Researcher: What makes this site hard to bind? The target is a DUF2268 domain-containing protein from Actinomycetes, and the binder is a nanobody.

Modeller: Charge, mostly. The site is crowded with arginines, with a few acids and several tyrosines among them. A binder has to answer the positive charge without pushing its own acids against the target's, and still find flat surface to rest on. Both the structures and the changes in binding discussed here are computed; nothing has been measured in a lab.

Researcher: Here are the sequences, numbered sequentially along each chain rather than by an antibody scheme.

Target: MQLPRDPSNVAYALVAAFPTRLAGDVKSVLAVMPEARLAPTMPFEVEVQGETVAIPSRIYYEEPSPDSERPPLAGTQQVIWHCLYSRHSDGRVRQRHLEQIVASGEPWVVPFVVQLAGEYVLEIIEAIGRGLPGLAVPGSAQRRLYGEFIARNPAFFARTERRVVSYWSCYYRWKYGAFGTYPGYVLLEAFRAAVVEQVGAQWPRHTRTLLADAGEGPV

Starting nanobody: QVQLQESGGGLVQPGGSLRLSCSASGSNFSIIDSGWYRQALGKQRELVANIASNGFTDYIDSVKGRFTISRDNAKNMVYLQMNSLKPEDTAVYFCNADVILNPRTGESEEYWGQGTQVTVSS

Modelled complex:
């Protein structure tokens, strides 16, 4: 579904990217964002805190000049603002905003971070890895946070896995000849460990055929 | 910007075959990951088949052995060959692609076609 360009429909659509209790904060953020060039693109849907949220695949709001006056946003509103700009079409914009939210413990931030694990821009993947050291720690709050999200969103995670494989195969095989050495794979395995810990059972891989075909059998 | 256009849908009897085509048009883009999804009346959109840029494919269990996804990168085409069609395959079929628009900036987008109706009935 493509969102219409009507400004009231655009505001309404972006409120849906967050749990309903945040609607007021999202509206406050939207009030201080520059005018959008285009309507947000078709959202992806995930379950967050018992609600289905619809996060836009891309937004087309200009990023304010670094020299301009900053919007008067509160703490939660700042996080929402970074979440929205992490959906920007420019990968370097996405990276800068990710870096401001990656360590957040808020469940409604998690889908923005996991979506970015399937990115073309390698520096985004590396920033996620640096920002989530708790994923490597059994029983950590961060591991529980991400494992819980993935357990409720298996199709979303499977799609993220396919993107990681595709970007490695297309753009990074020259640098990472074995998929098992690609930072995206390392990150996916950390996410998998989190969901395995959460559910107490094996979790399917949607990367297995490429790992085997890359000549690095994990036997 | 990129446009995806599906074709090849229609009405077919059970056991019949259809070939869906997805044409991607625009300037200065690369298709990375692409696939076919379907949405039956009153149901959620579901993955049918996916094909990565390196040619690896993935299918949902209900279509394995009957459907074949393929791509022609030179023509920016993605195809779904559907054989041994069943009434439960009736749906609107959507083409999807993840696209790099600018490798220097990392500008990338997900595109969907408008859908093509496939109806399998006697």
């Amino acid at each position: 579904m493509q969102l219409p360009r009507d400004p009231s429909n655009v505001a309404y659509a972006l409120v849906a990217a967050f749990p309903t209790r945040l609607a007021g904060d999202v509206k406050s953020v939207l009030a201080v964002m520059p005018e959008a060039r285009l309507a947000p693109t078709m959202p992806f849907e995930v379950e967050v805190q018992g609600e289905t949220v619809a996060i836009p695949s891309r937004i087309y709001y200009e990023e304010p000049s670094p020299d301009s006056e900053r919007p008067p946003l509160a703490g939660t509103q700042q996080v929402i603002w970074h979440c929205l700009y992490s959906r920007h079409s420019d990968g370097r914009v996405r990276q800068r905003h990710l870096e401001q939210i990656v360590a957040s413990g808020e469940p409604w931030v998690v889908p923005f971070v996991v979506q970015l694990a399937g990115e073309y821009v390698l520096e985004i993947i590396e920033a996620i890895g640096r920002g989530l050291p708790g994923l490597a720690v059994p029983g950590s709050a961060q591991r529980r946070l991400y494992g819980e999200f993935i357990a409720r969103n298996p199709a979303f995670f499977a799609r993220t896995e396919r993107r990681v494989v595709s970007y490695w195969s297309c753009y990074y095989r020259w640098k990472y000849g074995a998929f098992g050495t690609y930072p995206g794979y390392v990150l996916l395995e950390a996410f998998r460990a989190a969901v395995v810990e959460q559910v107490g059972a094996q979790w399917p891989r949607h990367t297995r055929t490429l790992l085997a075909d890359a000549g690095e059998g994990p036997v | 910007q990129v446009q995806l256009q599906e074709s090849g849908g229609g009405l077919v009897q059970p056991g019949g075959s259809l070939r869906l085509s997805c044409s991607a048009s625009g300037s200065n883009f690369s298709i990375i990951d692409s696939g076919w999804y379907r949405q039956a009346l009153g149901k959620q959109r579901e993955l049918v088949a996916n094909i990565a840029s390196n040619g690896f494919t993935d299918y949902i269990d209900s279509v394995k052995g009957r459907f074949t996804i393929s791509r022609d990168n030179a023509k920016n085409m993605v195809y779904l060959q559907m054989n041994s069609l069943k009434p439960e395959d009736t749906a609107v079929y959507f083409c999807n692609a993840d696209v790099i628009l600018n490798p220097r900036t990392g500008e990338s987008e997900e595109y969907w076609g408008q859908g093509t109706q496939v109806t399998v009935s006697s």

Researcher: Start in CDR1. Predict the outcome of I32V on complex formation with the target.

Modeller: Complex formation is predicted to be favoured. Binder Ile32 lies against the target's Ser166, Tyr167, Cys170 and Tyr171, whereas Val32 keeps only Ser166 and Tyr167. Fewer contacts don't explain a gain; perhaps the smaller side chain simply fits more easily. Val32 joins the parent sequence.

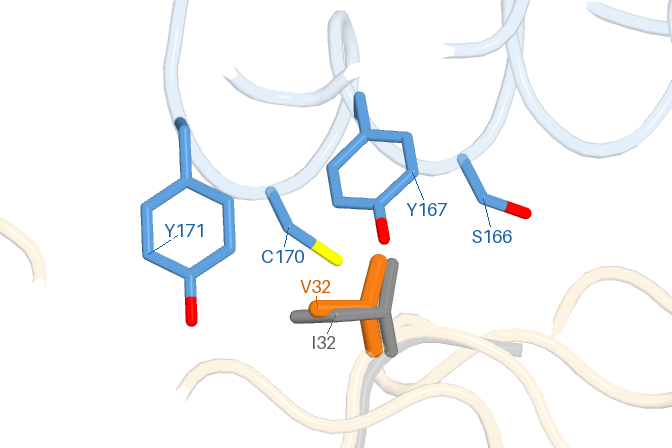
I32V, with the old side chain in gray, the new one in orange, and target residues Ser166, Tyr167, Cys170 and Tyr171 in blue. The close-ups each come from a single predicted structure, whose polar contacts are dashed; a bond that most other predictions lack is treated as absent in the text.

Researcher: Any binding benefit from P103D/E110D, both in CDR3?

Modeller: None. It's a large predicted liability. In the parent sequence, the backbone of Pro103 hydrogen-bonds to the target's Tyr120, and Glu110 bonds to Ser57 and forms salt bridges with Arg159 and Arg163. Asp103 finds no lasting partner, Asp110 turns to Tyr60, and the whole pose shifts. The shorter acid may not reach the arginines, but the two swaps can't be separated.

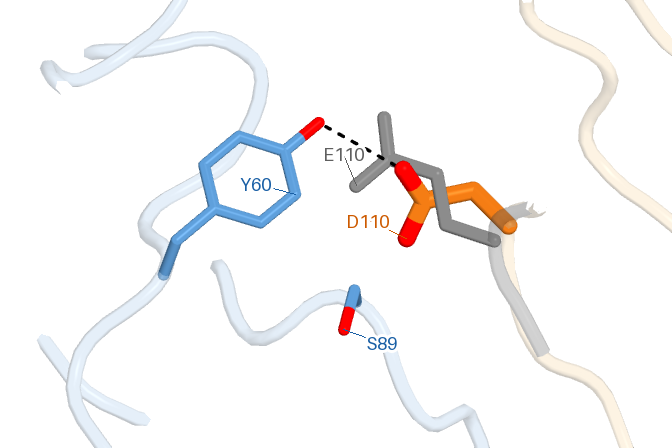
E110D, with the old binder laid onto the new pose, near target residues Tyr60 and Ser89.

Researcher: Does S108D compromise binding relative to the parent sequence?

Modeller: Yes, it compromises it badly, by prediction. Ser108 hydrogen-bonds to the target's Arg58 and Arg94 and pairs backbone to backbone with Ser89. Asp108 gains salt bridges with both arginines, yet sits close to the target's Glu119. Repulsion between those two acids is a likely reason.

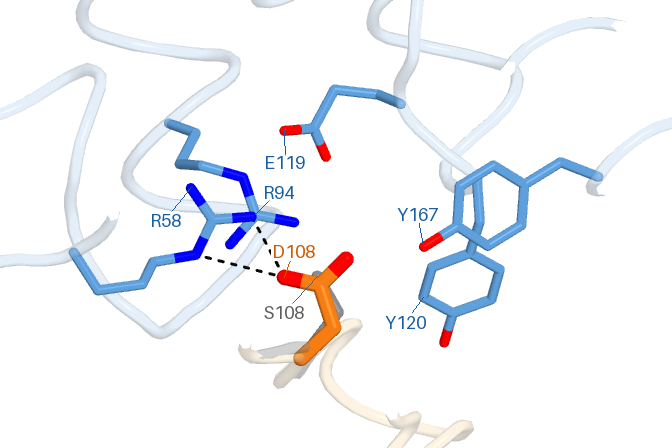
S108D beside target residues Arg58, Arg94, Glu119, Tyr120 and Tyr167.

Researcher: Predict the outcome of E110L on complex formation.

Modeller: Complex formation is predicted to be strongly disfavoured. This swap stands alone, so the result belongs to position 110. Glu110 holds the target's Ser57, Arg159 and Arg163; leucine has no charge to offer them, which probably matters. The mutant's placement is too uncertain to read new contacts from.

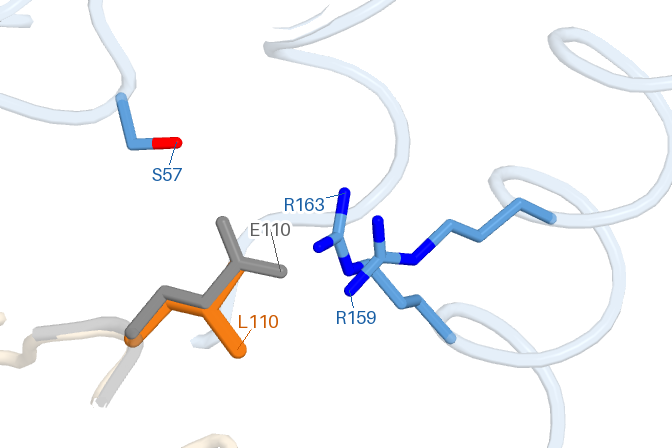
E110L, with the variant laid onto the earlier design's pose, near target residues Ser57, Arg159 and Arg163.

Researcher: Any binding benefit from T105R/S108Q?

Modeller: Yes, a predicted benefit. Thr105 has only a backbone pairing with the target's Gly91; Arg105 keeps that and adds a salt bridge with Asp90. Gln108 gives up Arg94, but its side chain hydrogen-bonds to Tyr167 and to the backbone of Gly118 and Tyr120, and it rests against Glu119. Being neutral, it probably avoids the clash of charges an acid would bring there. The credit is shared, and both swaps enter the parent sequence.

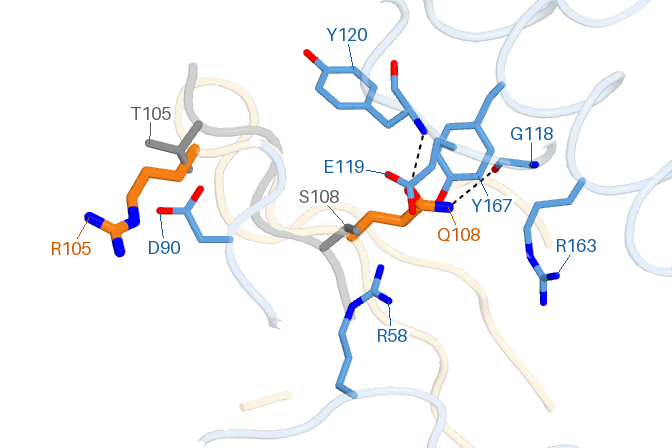
S108Q and T105R among target residues Arg58, Asp90, Gly118, Glu119, Tyr120, Arg163 and Tyr167.

Researcher: Does A52S, in CDR2, compromise binding relative to the parent sequence?

Modeller: Yes, it is predicted to compromise it. Ala52 only grazes the target's Ser166, and Ser52 makes no stable contact at all. Serine's polar group may be left without a partner, but so small a change in contacts doesn't settle the matter.

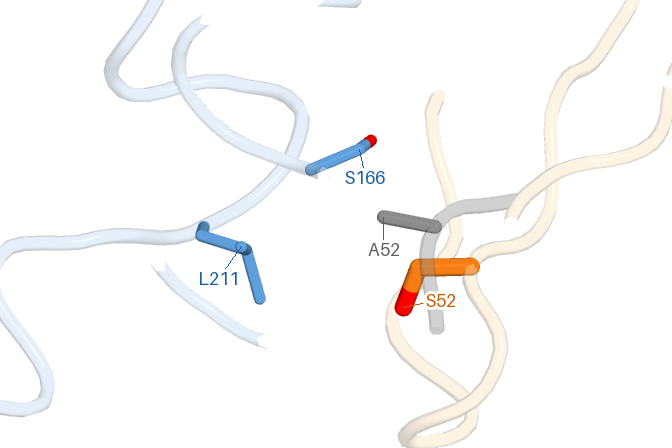
A52S near target residues Ser166 and Leu211.

Researcher: Predict the outcome of D33I/R105S on complex formation.

Modeller: Complex formation is predicted to be disfavoured. Asp33, in CDR1, has a salt bridge with the target's Arg159 and a hydrogen bond to Ser166. Ile33 merely leans on Arg163 and Ser166. Ser105 keeps the backbone pairing with Gly91 but loses Asp90. Giving up two charge pairs at once is a plausible cause, though neither swap can be blamed alone.

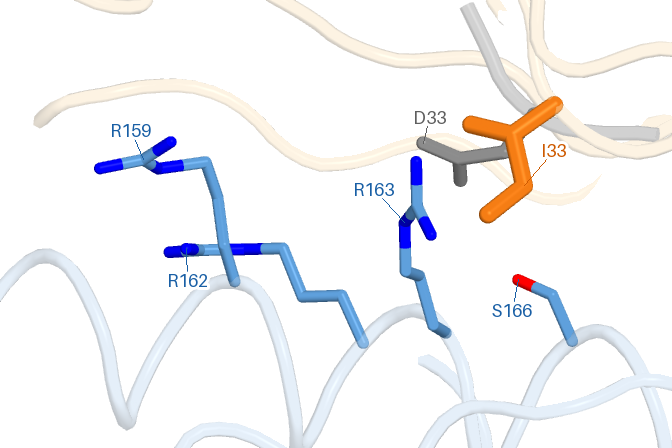
D33I beside target residues Arg159, Arg162, Arg163 and Ser166.

Researcher: Any binding benefit from D33E/E107P?

Modeller: None. It's a severe predicted liability. Asp33 starts with its bonds to the target's Arg159 and Ser166, while Glu107 just brushes Ser89. The model can't place this mutant with confidence, so its contacts teach us nothing. Glutamate's extra length or proline's stiffness could be at fault.

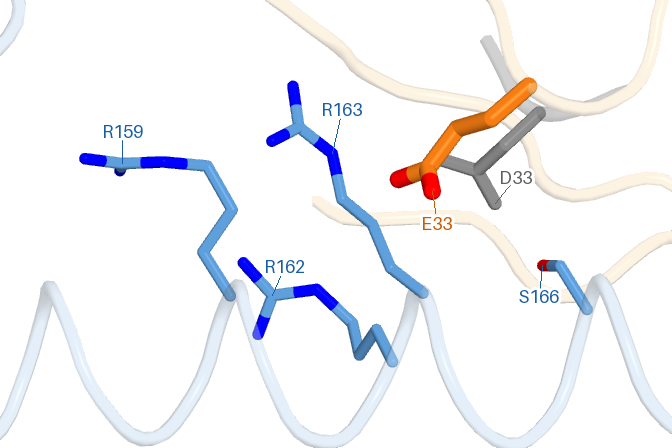
D33E beside target residues Arg159, Arg162, Arg163 and Ser166.

Researcher: Does F56W/R105K compromise binding relative to the parent sequence?

Modeller: No, it is predicted to match it, so the parent sequence stays as it is. Phe56, in CDR2, lies on the target's Arg208 and Leu210; Trp56 only skims Thr209. Lys105 holds the backbone pairing with Gly91 but not the salt bridge with Asp90. Contacts are lost without a visible cost, and the model's picture doesn't say why.

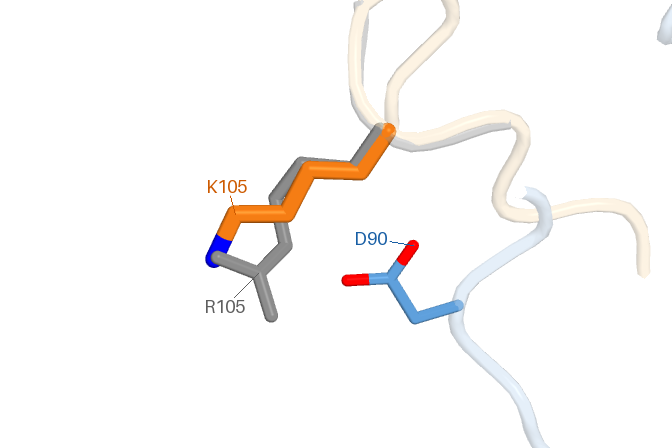
R105K beside target residue Asp90.

Researcher: Predict the outcome of D33E/I100Y on complex formation.

Modeller: Complex formation is predicted to be strongly disfavoured. Glu33 keeps the hydrogen bond to the target's Ser166 but trades Arg159 for a salt bridge with Arg162. Tyr100, in CDR3, still touches Tyr120 and Tyr171 but loses the Tyr167 contact that Ile100 has. Nearby, binder Arg105 comes close to the target's Arg92, like charge to like. Both new side chains are larger, and the site may not have room for them; which one does the harm is open.

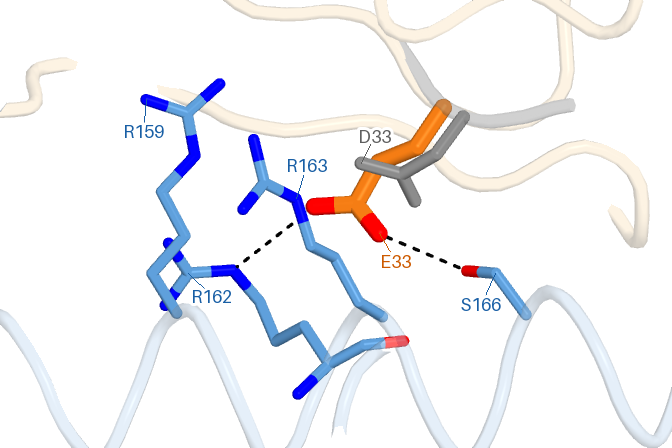
D33E, from the mutant that also carries I100Y, beside target residues Arg159, Arg162, Arg163 and Ser166.

Researcher: Any binding benefit from F56L/E107D?

Modeller: None. It's a predicted liability. Leu56 keeps the target's Leu210 but loses Arg208. Asp107 grazes Asp90 as well as Ser89, where Glu107 touches only Ser89, and Asp33 drops its salt bridge with Arg159. An acid drawn near the target's Asp90 may be unwelcome, but the swaps come together and the cause stays unsettled.

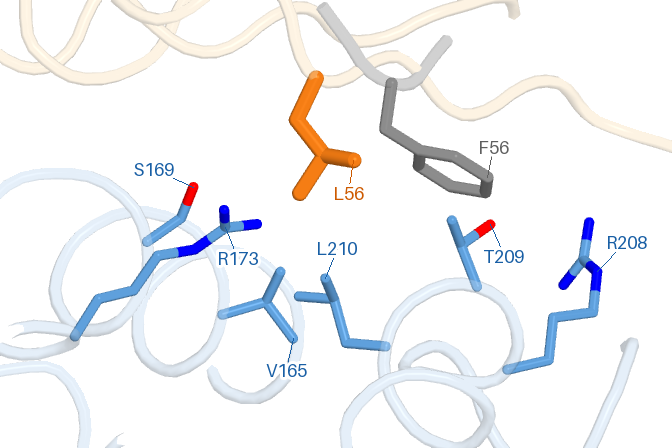
F56L among target residues Val165, Ser169, Arg173, Arg208, Thr209 and Leu210.

Researcher: Does F56R, on its own, compromise binding relative to the parent sequence?

Modeller: No, it is predicted to match it, and Phe56 stays. Arg56 leaves the target's Arg208 and Leu210, lies on Val165 and hydrogen-bonds to Ser166. Elsewhere, binder Asp58 loses its salt bridge with Arg162. The new polar contact may roughly pay for what is lost.

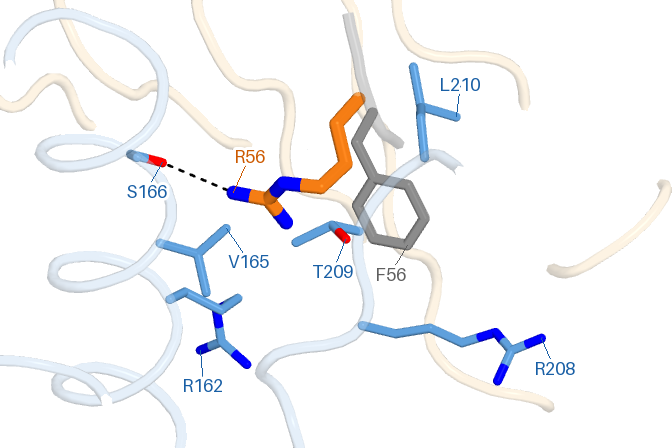
F56R among target residues Arg162, Val165, Ser166, Arg208, Thr209 and Leu210.

Researcher: Predict the outcome of D33S/N54L on complex formation.

Modeller: Predicted to leave complex formation unaffected, so neither swap is adopted. Ser33 only brushes the target's Ser166, without Asp33's salt bridge to Arg159. In CDR2, Leu54 keeps Asn54's contact with Ser169 and adds Arg173. That larger surface may offset the lost charge, but the pair can't show it.

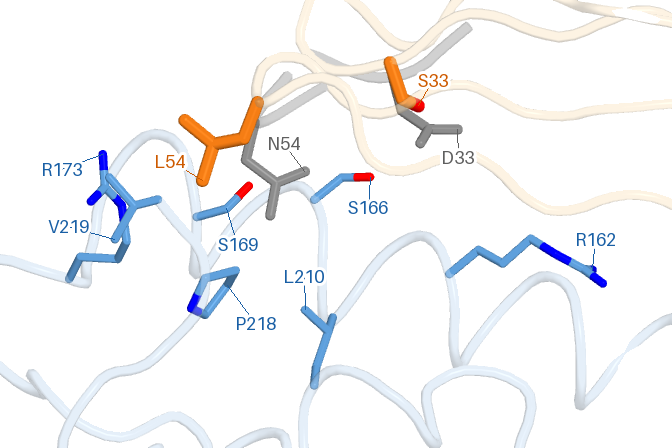
N54L and D33S among target residues Arg162, Ser166, Ser169, Arg173, Leu210, Pro218 and Val219.

Researcher: Any binding benefit from N50E/R105L?

Modeller: None. It's a large predicted liability. Glu50, in CDR2, looks good on paper: it keeps Asn50's contact with the target's Arg162 and adds a salt bridge. Leu105 retains the backbone pairing with Gly91 but can't pair with Asp90. An oily side chain beside that acid may be part of the trouble, though the contacts don't account for so large a loss.

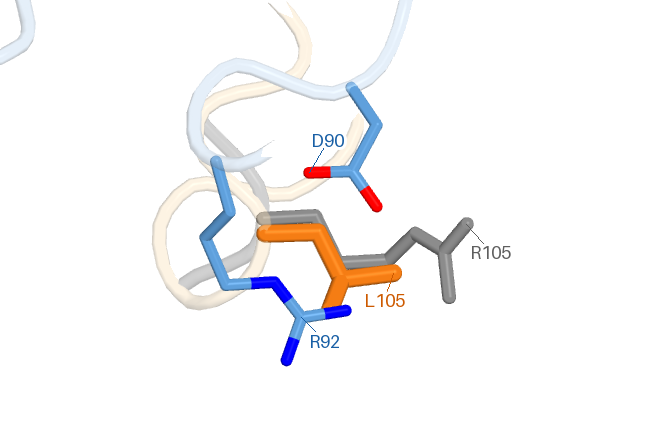
R105L beside target residues Asp90 and Arg92.

Researcher: Does D98R/I100L compromise binding relative to the parent sequence?

Modeller: Yes, badly, by prediction. Asp98, in CDR3, forms salt bridges with the target's Arg159 and Arg163 and bonds to Tyr167. Arginine there would bring positive charge to positive charge, a likely reason for the failure. The mutant has no reliable placement, so Leu100's part can't be judged.

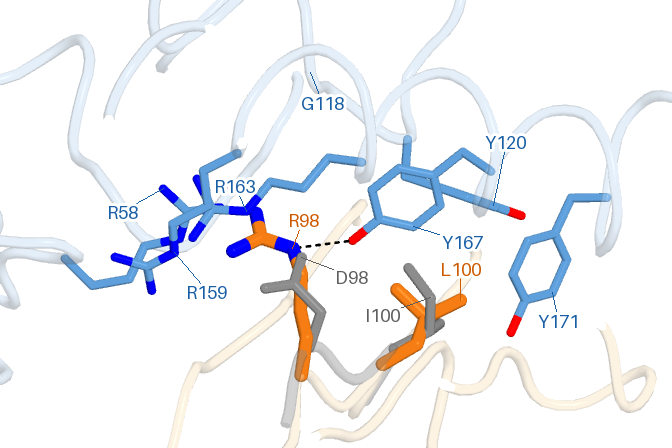
D98R and I100L among target residues Arg58, Gly118, Tyr120, Arg159, Arg163, Tyr167 and Tyr171.

Researcher: Predict the outcome of S53G/I100L on complex formation.

Modeller: Complex formation is predicted to be favoured. Ser53, in CDR2, rests on the target's Cys170; Gly53 instead makes a backbone hydrogen bond to Ser166. Leu100 keeps Tyr120 and Tyr171 but not Tyr167. Binder Val32 now reaches Cys170, and the backbone of Asn54 bonds to Ser169. Glycine's small size may let the loop sit closer, but the pair shares the credit. Both swaps are carried forward.

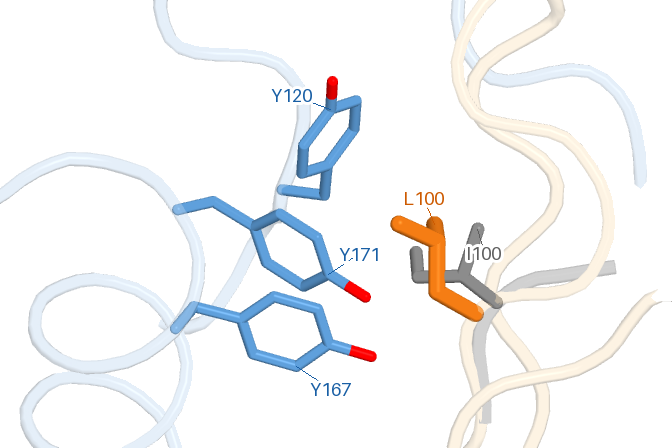
I100L beside target residues Tyr120, Tyr167 and Tyr171.

Researcher: So where does the parent sequence end up?

Modeller: With I32V, S53G, I100L, T105R and S108Q. This is the best design overall, predicted to bind far better than the starting one. Whether it really binds is unknown.

Final nanobody: QVQLQESGGGLVQPGGSLRLSCSASGSNFSIVDSGWYRQALGKQRELVANIAGNGFTDYIDSVKGRFTISRDNAKNMVYLQMNSLKPEDTAVYFCNADVLLNPRRGEQEEYWGQGTQVTVSS

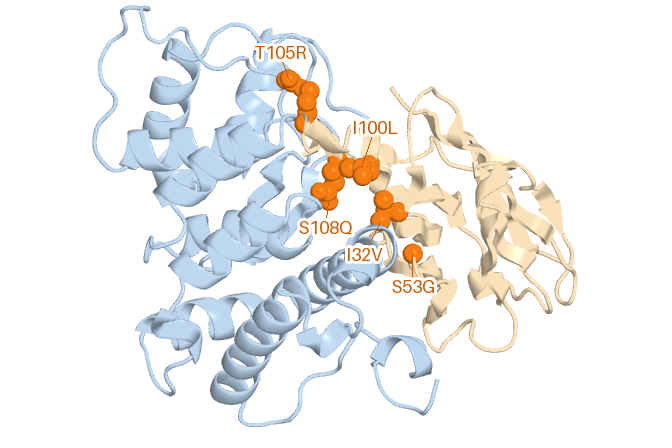
The whole final complex, with the target in pale blue, the binder in pale orange, and the side chains that differ from the start as orange spheres.

Researcher: What does this target want from a binder?

Modeller: The predictions favor acids facing the arginines, each in its own place. Glu110 is the clearest case: leucine alone is very costly, and aspartate fails alongside P103D. Asp98 meets Arg163, and reversing its charge fails, though in a pair. Asp33 is best kept: glutamate fails in two pairs and isoleucine in one, yet serine is tolerated beside N54L.

Researcher: And where the target is acidic?

Modeller: Use Arg105 for Asp90. Lysine passes in one pair, while serine and leucine sit in losing ones. Near Glu119, choose a neutral, polar side chain such as Gln108 and avoid aspartate.

Researcher: And the rest?

Modeller: Position 100 favors a mid-sized aliphatic side chain against the tyrosines; tyrosine there appears only in a failed pair. Val32 is preferred to isoleucine, Ala52 to serine, and Gly53 looks helpful in its pair. Position 56 is forgiving: arginine matches phenylalanine. Above all, a new salt bridge is no guarantee: S108D and N50E/R105L each gain at least one and are still predicted to do far worse.